Target: PTS system glucose-specific EIICBA component from *Corynebacterium*, possibly a single domain of it.

Target sequence: MSSKVQAPLAGAVIPMSEVKDEVFASGMVGAGVAVVPEATGTHTVVAPLDGTLQQVLPHAFIVLHESGAGVLVHVGIDTVELEGKGFEVHKAKGEAVRAGEPVVTIDAAAVSAAGYDLTCPVVAMQGTLGEVTSATQVNAGDTLYEVSA

Starting minibinder sequence, 76 residues: RNFAKILRYIEFIFEFLKSVPPKSEEERELAEEALELAEKIIEKFESGEINEEELEKLADEFFKPYFELKELIKNR

Backbone model:
């Protein structure tokens, strides 16, 4: 049984291997794709699938689906260094979510102006990737890939 | 240089592994091994009493059972 992992925000789709961070690019955390949003305005980052939020930080969150699949959304690269500056968190650890519910909002203009890469890896930490989108551009809610536990 | 970054991902993996029950004895053993190593790495980093070479060695030791576990789950 597979679940669709939806884009958590709009942007260009790049393979995980092209993320400019060797931990993500090597597949060390898991397989997936990344979404590169516009470096302007603010972006609300939504849950990519139904589940429970196993971790929520300003710059990253993990959704555990009832199947056992786990998806990490990391908002920007090295953005933990901002210590929450430029982010607004809308959910708490342990909260149930449905795909499309807001989790965090990033001030993309401010974070980009501070010199940070806005690339957002969407990583299957647990589970096997099935079909991966051929789209090079997505909106929030568009399917990125399928995952099965 | 990449230690703080690697540690943060180990912390995410540690929290995730604690929440996903294994479906076999082999999975349980690999998960327990990975969890013990992750906990040790986190504790040593938080104490500030570890050098980078030791952290790299421990991280490599952690990722071995972790990747073996992922392979078992993939092949279920």
């Amino acid at each position: 049984m597979s679940s669709k992992v939806q884009a958590p925000l709009a942007g260009a789709v790049i393979p995980m291997s092209e993320v400019k961070d060797e931990v993500f690019a090597s597949g060390m955390v898991g397989a997936g794709v990344a979404v590169v949003p516009e470096a302007t305005g603010t972006h609300t980052v939504v849950a990519p699938l139904d589940g429970t939020l196993q971790q929520v930080l300003p710059h990253a969150f993990i959704v555990l689906h009832e199947s056992g699949a786990g998806v990490l959304v990391h908002v920007g690269i090295d953005t933990v260094e901002l210590e929450g500056k430029g982010f607004e968190v809308h959910k708490a650890k342990g909260e149930a979510v449905r795909a499309g519910e807001p989790v965090v909002t990033i001030d993309a203009a401010a974070v980009s102006a501070a010199g940070y890469d806005l690339t957002c890896p969407v990583v299957a930490m647990q589970g096997t990737l099935g079909e991966v989108t051929s789209a090079t551009q997505v909106n929030a809610g568009d399917t990125l890939y399928e995952v099965s536990a | 240089r990449n230690f703080a970054k690697i540690l943060r991902y180990i912390e995410f993996i540690f929290e995730f592994l604690k929440s996903v029950p294994p479906k076999s004895e082999e999975e349980r053993e690999l998960a327990e091994e990975a969890l013990e190593l992750a906990e040790k790495i986190i504790e040593k980093f938080e104490s500030g009493e570890i050098n980078e070479e030791e952290l790299e060695k421990l991280a490599d030791e952690f990722f071995k059972p972790y990747f073996e576990l992922k392979e078992l789950i993939k092949n279920r």

Every structure and every verdict on binding below comes from computation, not from a measurement at the bench.

## p.Phe16Ala

The first design changes one residue in the middle of the binder's first helix, replacing a large aromatic side chain with a methyl group. The starting sequence has no reliably modelled position on the target, so what Phe16 touches cannot be stated.

Predicted binding is reduced, and the starting sequence remains the parent sequence. The alanine version has no reliable modelled placement either, so the contacts offer no explanation. Losing a large hydrophobic surface may contribute, but that is only an inference.

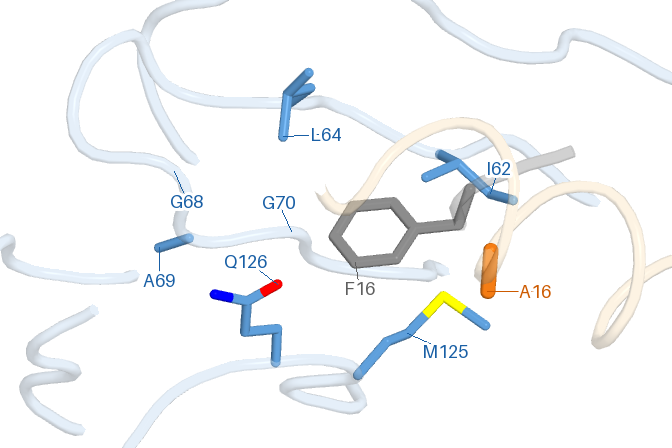
Close-up of p.Phe16Ala, with the old side chain in gray, the new one in orange and target residues, including Ile62, Gly70, Met125 and Gln126, in blue. Throughout, dashed lines are the polar contacts of just the one model drawn; only those that persist from model to model count as bonds in the text.

## p.Arg8His/p.Lys70Arg

This design pairs a swap near the start of helix 1 with one in helix 3. Arg8 gives way to the smaller, aromatic histidine, while Lys70 becomes arginine and keeps its positive charge. The parent still lacks a dependable pose, so neither old residue has contacts to report.

Predicted affinity rises, and both swaps are carried into the new parent sequence. A defined interface now appears in the model. Binder His8 hydrogen-bonds to target His59 and lies against His59 and Val80. The Arg70 side chain hydrogen-bonds to the backbone of target Gly27, Met28 and Val29. Arginine can form several hydrogen bonds at once, which probably suits this loop, but the two swaps came together and their shares cannot be separated.

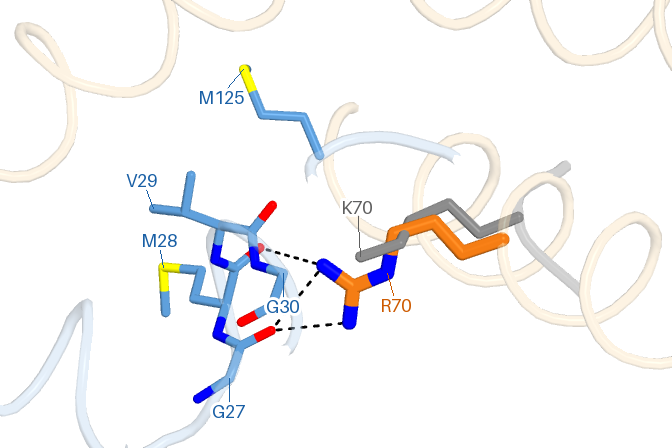
Close-up of p.Lys70Arg with target residues Gly27, Met28, Val29, Gly30 and Met125.

## p.Phe12Leu

Phe12, one helical turn beyond His8, sits against target Gln55, Leu57, Ala60, Ile62 and Leu72. The swap keeps the position hydrophobic but trades the aromatic ring for a smaller, branched side chain.

The leucine design is expected to be a much stronger binder, and it becomes the parent sequence. Leu12 touches fewer target residues, keeping Ile62 and Leu72. Elsewhere, binder Tyr9 gains contact with target Asp21, and Tyr66 with Val29. A likely reading is that the smaller side chain fits the hydrophobic patch better and lets its neighbors settle, so a longer contact list is not automatically a better one.

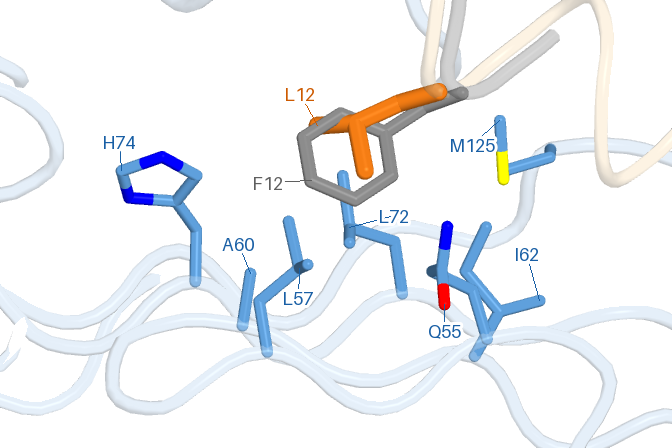
Close-up of p.Phe12Leu with target residues including Gln55, Leu57, Ile62 and Leu72.

## p.Phe16Leu/p.Phe63Leu

Two aromatic residues become leucine here. Phe16, in helix 1, contacts target Ile62, Gly70, Met125 and Gln126. Phe63, in helix 3, rests on target Met28.

By the score this design is far inferior, and the parent sequence stands. Leu16 keeps Met125 and Gln126 but loses Ile62 and Gly70, while Leu63 still reaches Met28. Binder Val20 gains Gln126, yet Tyr9 loses Asp21, and Tyr66 loses both Val29 and its hydrogen bond to the Met125 backbone. The smaller side chains probably fill less of the hydrophobic surface, though the pair does not show which swap costs more.

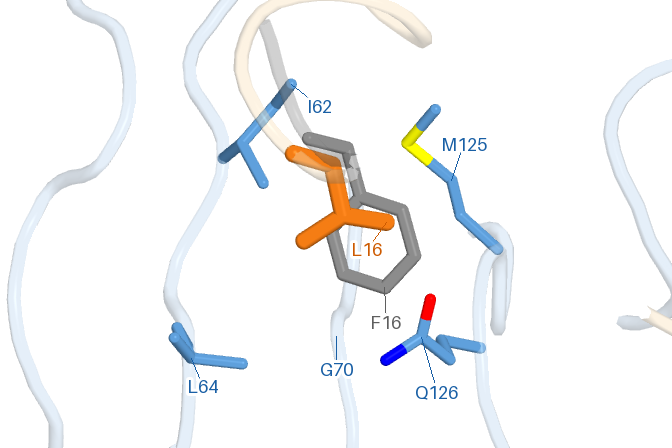
Close-up of p.Phe16Leu with target residues Ile62, Leu64, Gly70, Met125 and Gln126.

## p.Lys23Ser/p.Lys74Tyr

Both swaps remove a positive charge at the margin of the interface. Lys23, in the loop after helix 1, makes only slight contact with target Ser67. Lys74, near the end of helix 3, has a similarly light touch on Thr128.

The pair is predicted to impair binding, so neither swap is kept. Ser23 has no lasting contact with the target, whereas Tyr74 sits more firmly against Thr128. That local gain does not explain the lower rank, and the contacts leave the cause open.

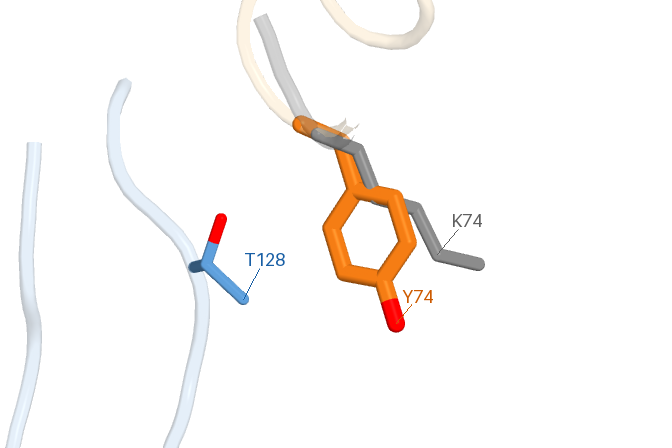
Close-up of p.Lys74Tyr with target residue Thr128.

## p.Leu12Ile/p.Arg70Thr

Leu12 contacts target Ile62 and Leu72, and isoleucine would keep its size and hydrophobicity while moving the branch point. In helix 3, the Arg70 side chain hydrogen-bonds to the backbone of target Gly27 and Met28, and threonine is shorter and uncharged.

Predicted affinity falls sharply, leaving the parent sequence as it was. Ile12 retains both of its predecessor's contacts. Thr70 loses the loop hydrogen bonds and lies against Gln126 instead, joined there by binder Tyr66 and Leu69, while Tyr66 gives up Val29 and the Met125 backbone. Threonine's short side chain probably cannot replace arginine's reach, but a cost from isoleucine is not excluded.

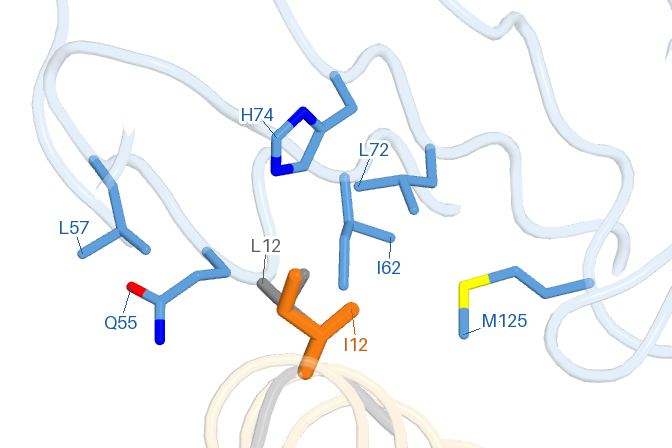
Close-up of p.Leu12Ile with target residues including Leu57, Ile62, Leu72 and Met125.

## p.Ile13Thr

Ile13 neighbors Leu12 on helix 1 and contacts target Met125. Threonine is also branched, but it brings a polar hydroxyl group to a hydrophobic contact.

This single swap is predicted to weaken binding greatly, and it is not carried forward. Thr13 retains only a slight contact with Met125. The likely reason is polarity: threonine offers less hydrophobic surface to the methionine side chain.

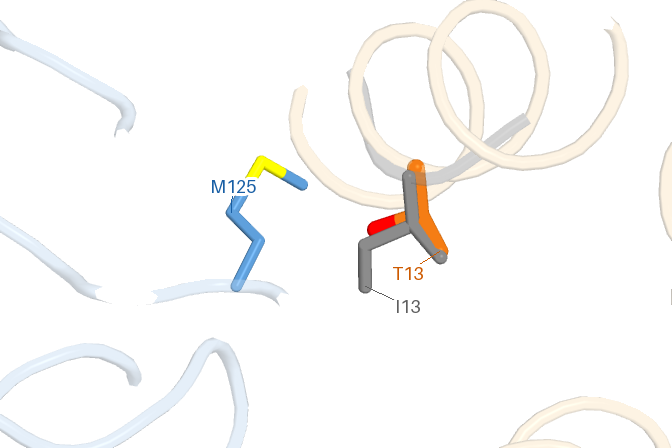
Close-up of p.Ile13Thr with target residue Met125.

## p.Lys23Glu/p.Phe67Tyr

Lys23, which just reaches target Ser67, changes to a residue of opposite charge. In helix 3, Phe67 contacts target Met28, and its swap to tyrosine adds a hydroxyl group while keeping the ring.

The double swap is inferior by the predicted score, and the parent sequence is retained. Glu23 has no stable target contact, and Tyr67 still lies against Met28. With the main contact preserved, the model gives no clear cause for the drop, nor does it divide the blame.

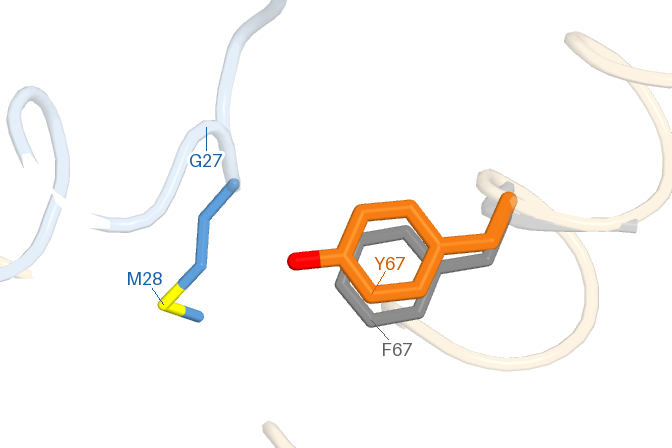
Close-up of p.Phe67Tyr with target residues Gly27 and Met28.

## p.His8Lys/p.Lys74Ala

His8 hydrogen-bonds to target His59 and His74 and also contacts His59 and Val80. Lysine puts a long, charged, flexible chain there. At the other swapped position, Lys74 only grazes Thr128, and alanine shortens it.

This design is expected to be a far weaker binder, so the parent sequence keeps both original residues. Lys8 has only faint contact with Val80 and Glu81, and both histidine hydrogen bonds are gone. Ala74 touches Thr128 as lightly as before. Binder Leu12 also loses Leu72, and Tyr66 loses Val29. Lysine lacks the aromatic ring that histidine places beside His59, a plausible part of the loss, although the swaps were not tested apart.

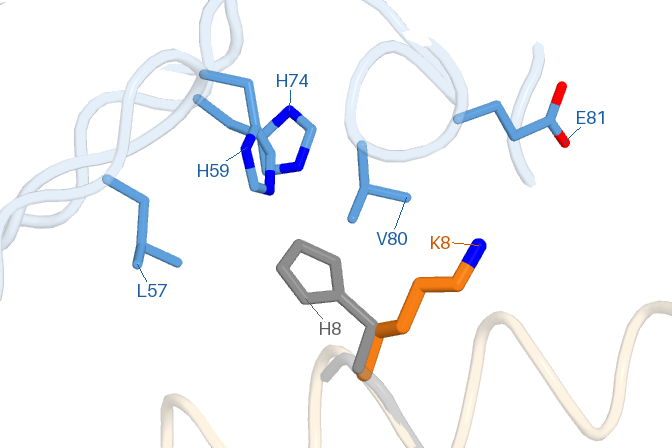
Close-up of p.His8Lys with target residues Leu57, His59, His74, Val80 and Glu81.

## p.Tyr66Ile

In helix 3, the Tyr66 side chain hydrogen-bonds to the backbone of target Val29 and Met125 and also lies against Val29. Isoleucine removes both the ring and the hydroxyl group.

Predicted binding is essentially unchanged, and the parent sequence keeps its tyrosine. Ile66 has no steady contact with the target. Elsewhere, binder Phe16 gains Leu64, and the Arg70 side chain gains a hydrogen bond to the Val29 backbone. These gains may offset the loss, which would make Tyr66 less essential than its contacts suggest.

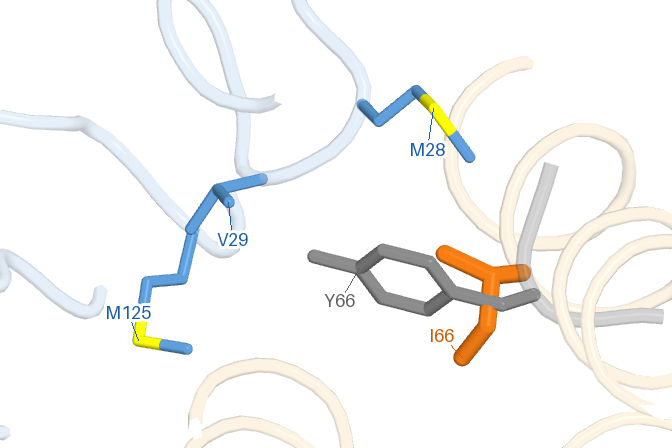
Close-up of p.Tyr66Ile with target residues Met28, Val29 and Met125.

## p.Phe16Asn

Phe16 again contacts target Ile62, Gly70, Met125 and Gln126. This time the replacement is small and polar.

The design is predicted to bind less well, and phenylalanine stays in the parent sequence. Asn16 is far from idle: its side chain hydrogen-bonds to target Gln54 and Gln126, its backbone hydrogen-bonds to Gln54, and it still contacts Met125. Binder Ile13 gains Val29 and Val20 gains Gln126, while Ser19 loses its packing against Gln54. The new polar contacts probably do not repay the lost hydrophobic contact with Ile62 and Gly70.

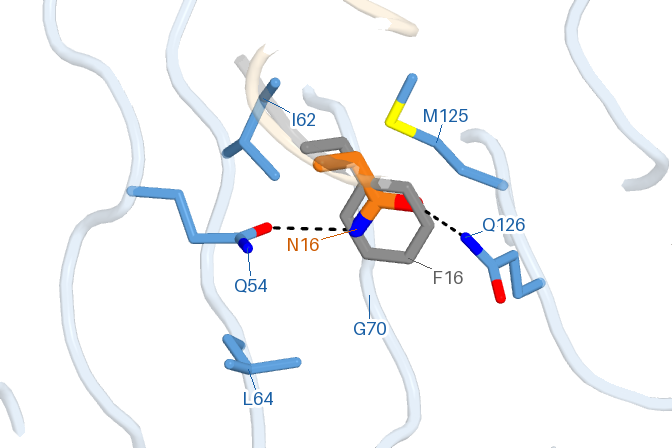
Close-up of p.Phe16Asn with target residues including Gln54, Ile62, Gly70, Met125 and Gln126.

## p.Leu12Val/p.Glu15Asp

Both swaps shorten a helix 1 side chain while keeping its chemical type. Leu12 contacts target Ile62 and Leu72, and Glu15 forms a salt bridge with target Lys93.

Predicted binding is much reduced, and the parent sequence does not change. The model no longer settles on a reliable pose, so no contacts can be assigned to Val12 or Asp15. Reduced reach at either position could contribute, but the pair cannot say which matters more.

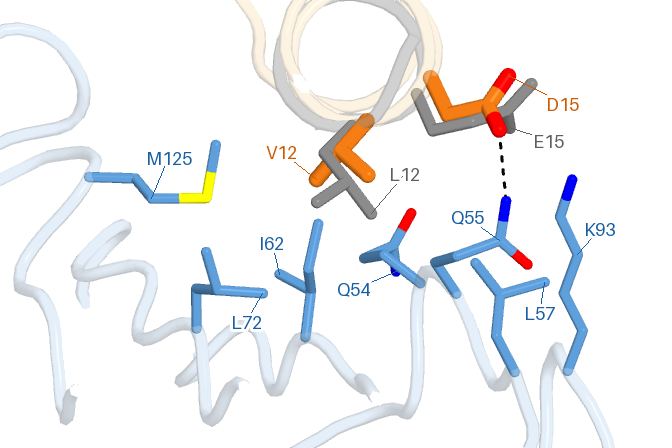
Close-up of p.Leu12Val/p.Glu15Asp with target residues including Gln55, Ile62, Leu72 and Lys93.

## p.Leu12Met/p.Ile73Met

Here two branched hydrophobic residues become the longer, more flexible methionine. Leu12 contacts target Ile62 and Leu72, while Ile73, late in helix 3, contacts Gln126.

The computed ranking puts this design far below the parent sequence, which is retained. Met12 reaches Gln55, Leu57 and Ile62 but loses Leu72, and Met73 keeps its contact with Gln126. Methionine's flexibility may make for a less settled fit, though the individual effects remain unknown.

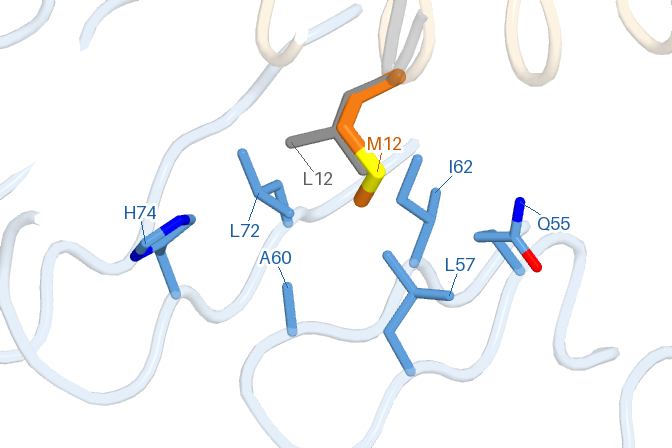
Close-up of p.Leu12Met with target residues including Gln55, Leu57, Ile62 and Leu72.

## p.Phe63Ser

Phe63 lies against target Met28 from helix 3. Serine is small and polar, and this time the position is changed alone.

The swap is predicted to impair binding severely, so Phe63 remains. Ser63 makes no steady contact with the target. Around it, binder Ile13 loses Met125, and Tyr66 exchanges its contacts at Val29 and the Met125 backbone for a hydrogen bond to the Met28 backbone; Phe16 gains Leu64. Loss of the large hydrophobic side chain beside Met28 is the likely cause.

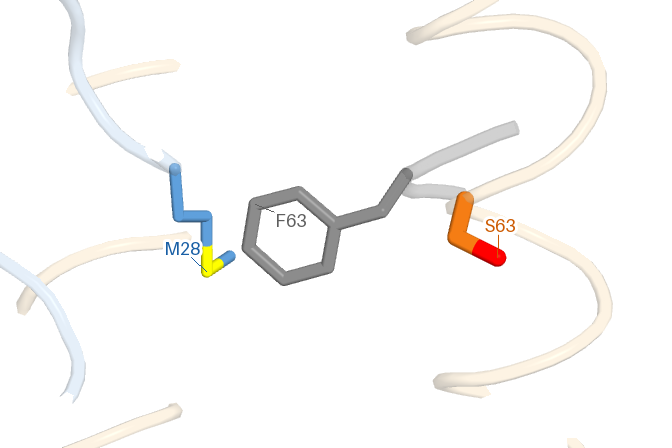
Close-up of p.Phe63Ser with target residue Met28.

## p.Ser19Ala/p.Phe67Asn

Ser19, toward the end of helix 1, both hydrogen-bonds to target Gln54 and packs against it. Alanine removes the hydroxyl group. In helix 3, Phe67 contacts Met28, and asparagine replaces its ring with a small polar group.

This pair is predicted to improve binding, and both swaps enter the new parent sequence. Ala19 still lies against Gln54, while Asn67 only skims Gly27 and Met28. The Glu15 backbone gains a hydrogen bond to Gln54. Arg70 now contacts Gly30, and its side chain hydrogen-bonds to the Met125 backbone, having let go of that of Met28. This rearrangement may compensate for the lost contacts, but neither swap can claim the gain alone.

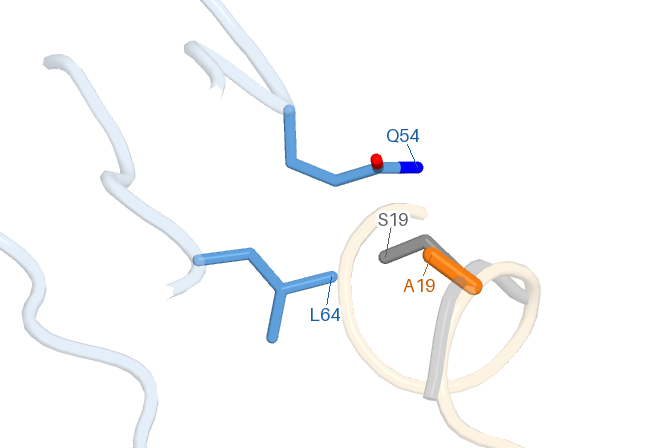
Close-up of p.Ser19Ala with target residues Gln54 and Leu64.

## p.Ile13Thr/p.Leu35Met

Threonine returns at position 13, where isoleucine contacts target Met125, now in the updated parent sequence. The second swap is in helix 2, where Leu35 has no steady contact with the target.

Predicted affinity falls, and the parent sequence is kept. Thr13 still contacts Met125, and Met35 stays clear of the target. The Arg70 side chain loses its hydrogen bond to the Gly27 backbone. A polar group facing Met125 may again be unfavorable, but the second swap leaves some doubt.

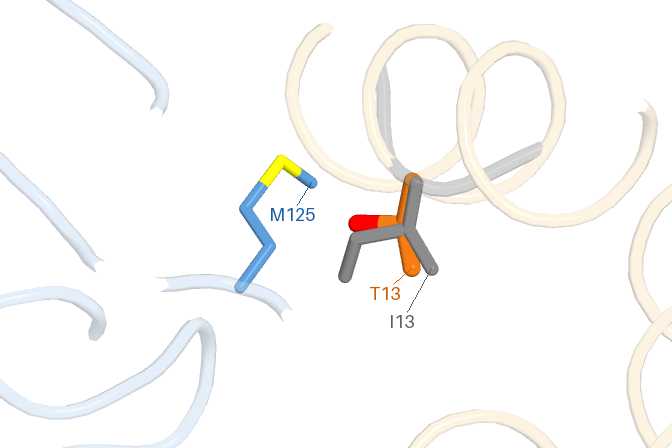
Close-up of p.Ile13Thr, from the design that also carries p.Leu35Met, with target residue Met125.

## p.Ile13Thr/p.Lys44Met

The same helix 1 swap now comes with another change in helix 2. Ile13 contacts target Met125, and Lys44, which has no steady target contact, exchanges its charge for a hydrophobic side chain.

The model expects a much weaker binder, and neither swap is adopted. Thr13 holds its contact with Met125, and Met44 makes none that lasts. Binder Lys74 gains Thr128, but Arg70 again loses the Gly27 backbone. Threonine's polarity remains a reasonable suspect, with any contribution from Met44 unresolved.

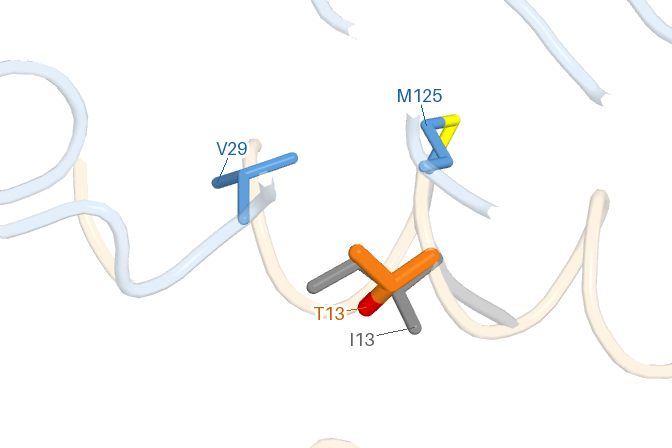
Close-up of p.Ile13Thr, from the design that also carries p.Lys44Met, with target residues Val29 and Met125.

## p.Ile13Thr in the updated parent sequence

This design makes the position 13 swap alone, in the parent sequence that carries Ala19 and Asn67. Ile13 contacts target Met125 before the change.

Predicted binding is greatly reduced, and isoleucine stays. Thr13 still touches Met125, and binder Val20 gains Gln126, so the contact list does not account for the size of the drop. Less hydrophobic surface at Met125 is the simplest inference.

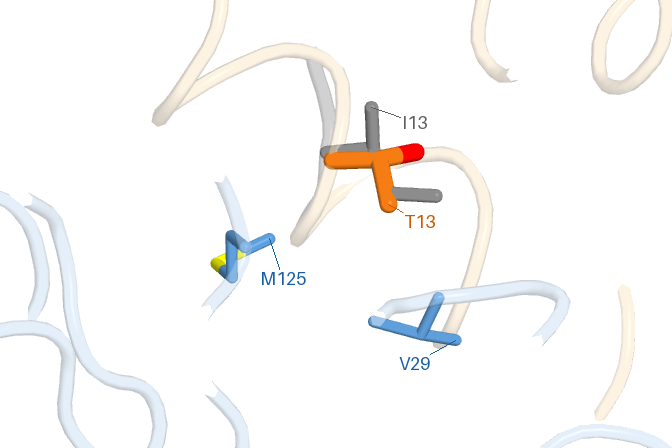
Close-up of p.Ile13Thr, made alone, with target residues Val29 and Met125.

## The best design

The best design overall is the parent sequence left by p.Ser19Ala/p.Phe67Asn. It combines p.Arg8His, p.Phe12Leu, p.Ser19Ala, p.Phe67Asn and p.Lys70Arg, and its predicted binding is far superior to that of the starting sequence.

Final sequence: RNFAKILHYIELIFEFLKAVPPKSEEERELAEEALELAEKIIEKFESGEINEEELEKLADEFFKPYNELRELIKNR

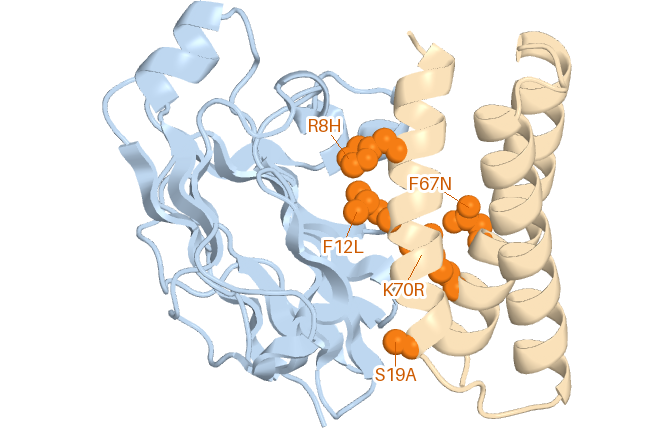
The whole final complex, with the target in pale blue, the binder in pale orange and the side chains that differ from the start as orange spheres.

## What this target wants from a binder

The predictions favor a hydrophobic stripe along helix 1. At position 12, leucine beats phenylalanine in a direct comparison, against target Ile62 and Leu72. Isoleucine, valine and methionine all rank far lower there, though each came with a second swap. Position 13 favors isoleucine beside Met125, since threonine loses every time, twice on its own. Position 16 favors phenylalanine over alanine, asparagine and, in a paired test, leucine.

Helix 3 adds a large hydrophobic residue at position 63, where phenylalanine faces Met28 and serine alone is very costly. Arginine at position 70 suits the exposed backbone around Gly27 and Met125, although both tests there involved partners. Tyr66 makes good contacts but appears replaceable.

Around this core, polar and charged groups find partners. Histidine at position 8 meets His59 and His74, and the paired lysine result argues against a simple positive charge there. Glu15 pairs with Lys93, while Arg1 and Lys5 pair with the acidic target residues Asp21, Asp78 and Glu81. Arg1, Lys5 and Tyr9, which also contacts Asp21, were never varied, so their importance is inferred from contacts alone.

The predictions advise against putting small or polar side chains into the hydrophobic stripe, even when they form new hydrogen bonds. They also caution against judging a swap by its number of contacts: Leu12 touches less than Phe12 and ranks far better, while Tyr74 touches more than Lys74 in a pair that ranks worse.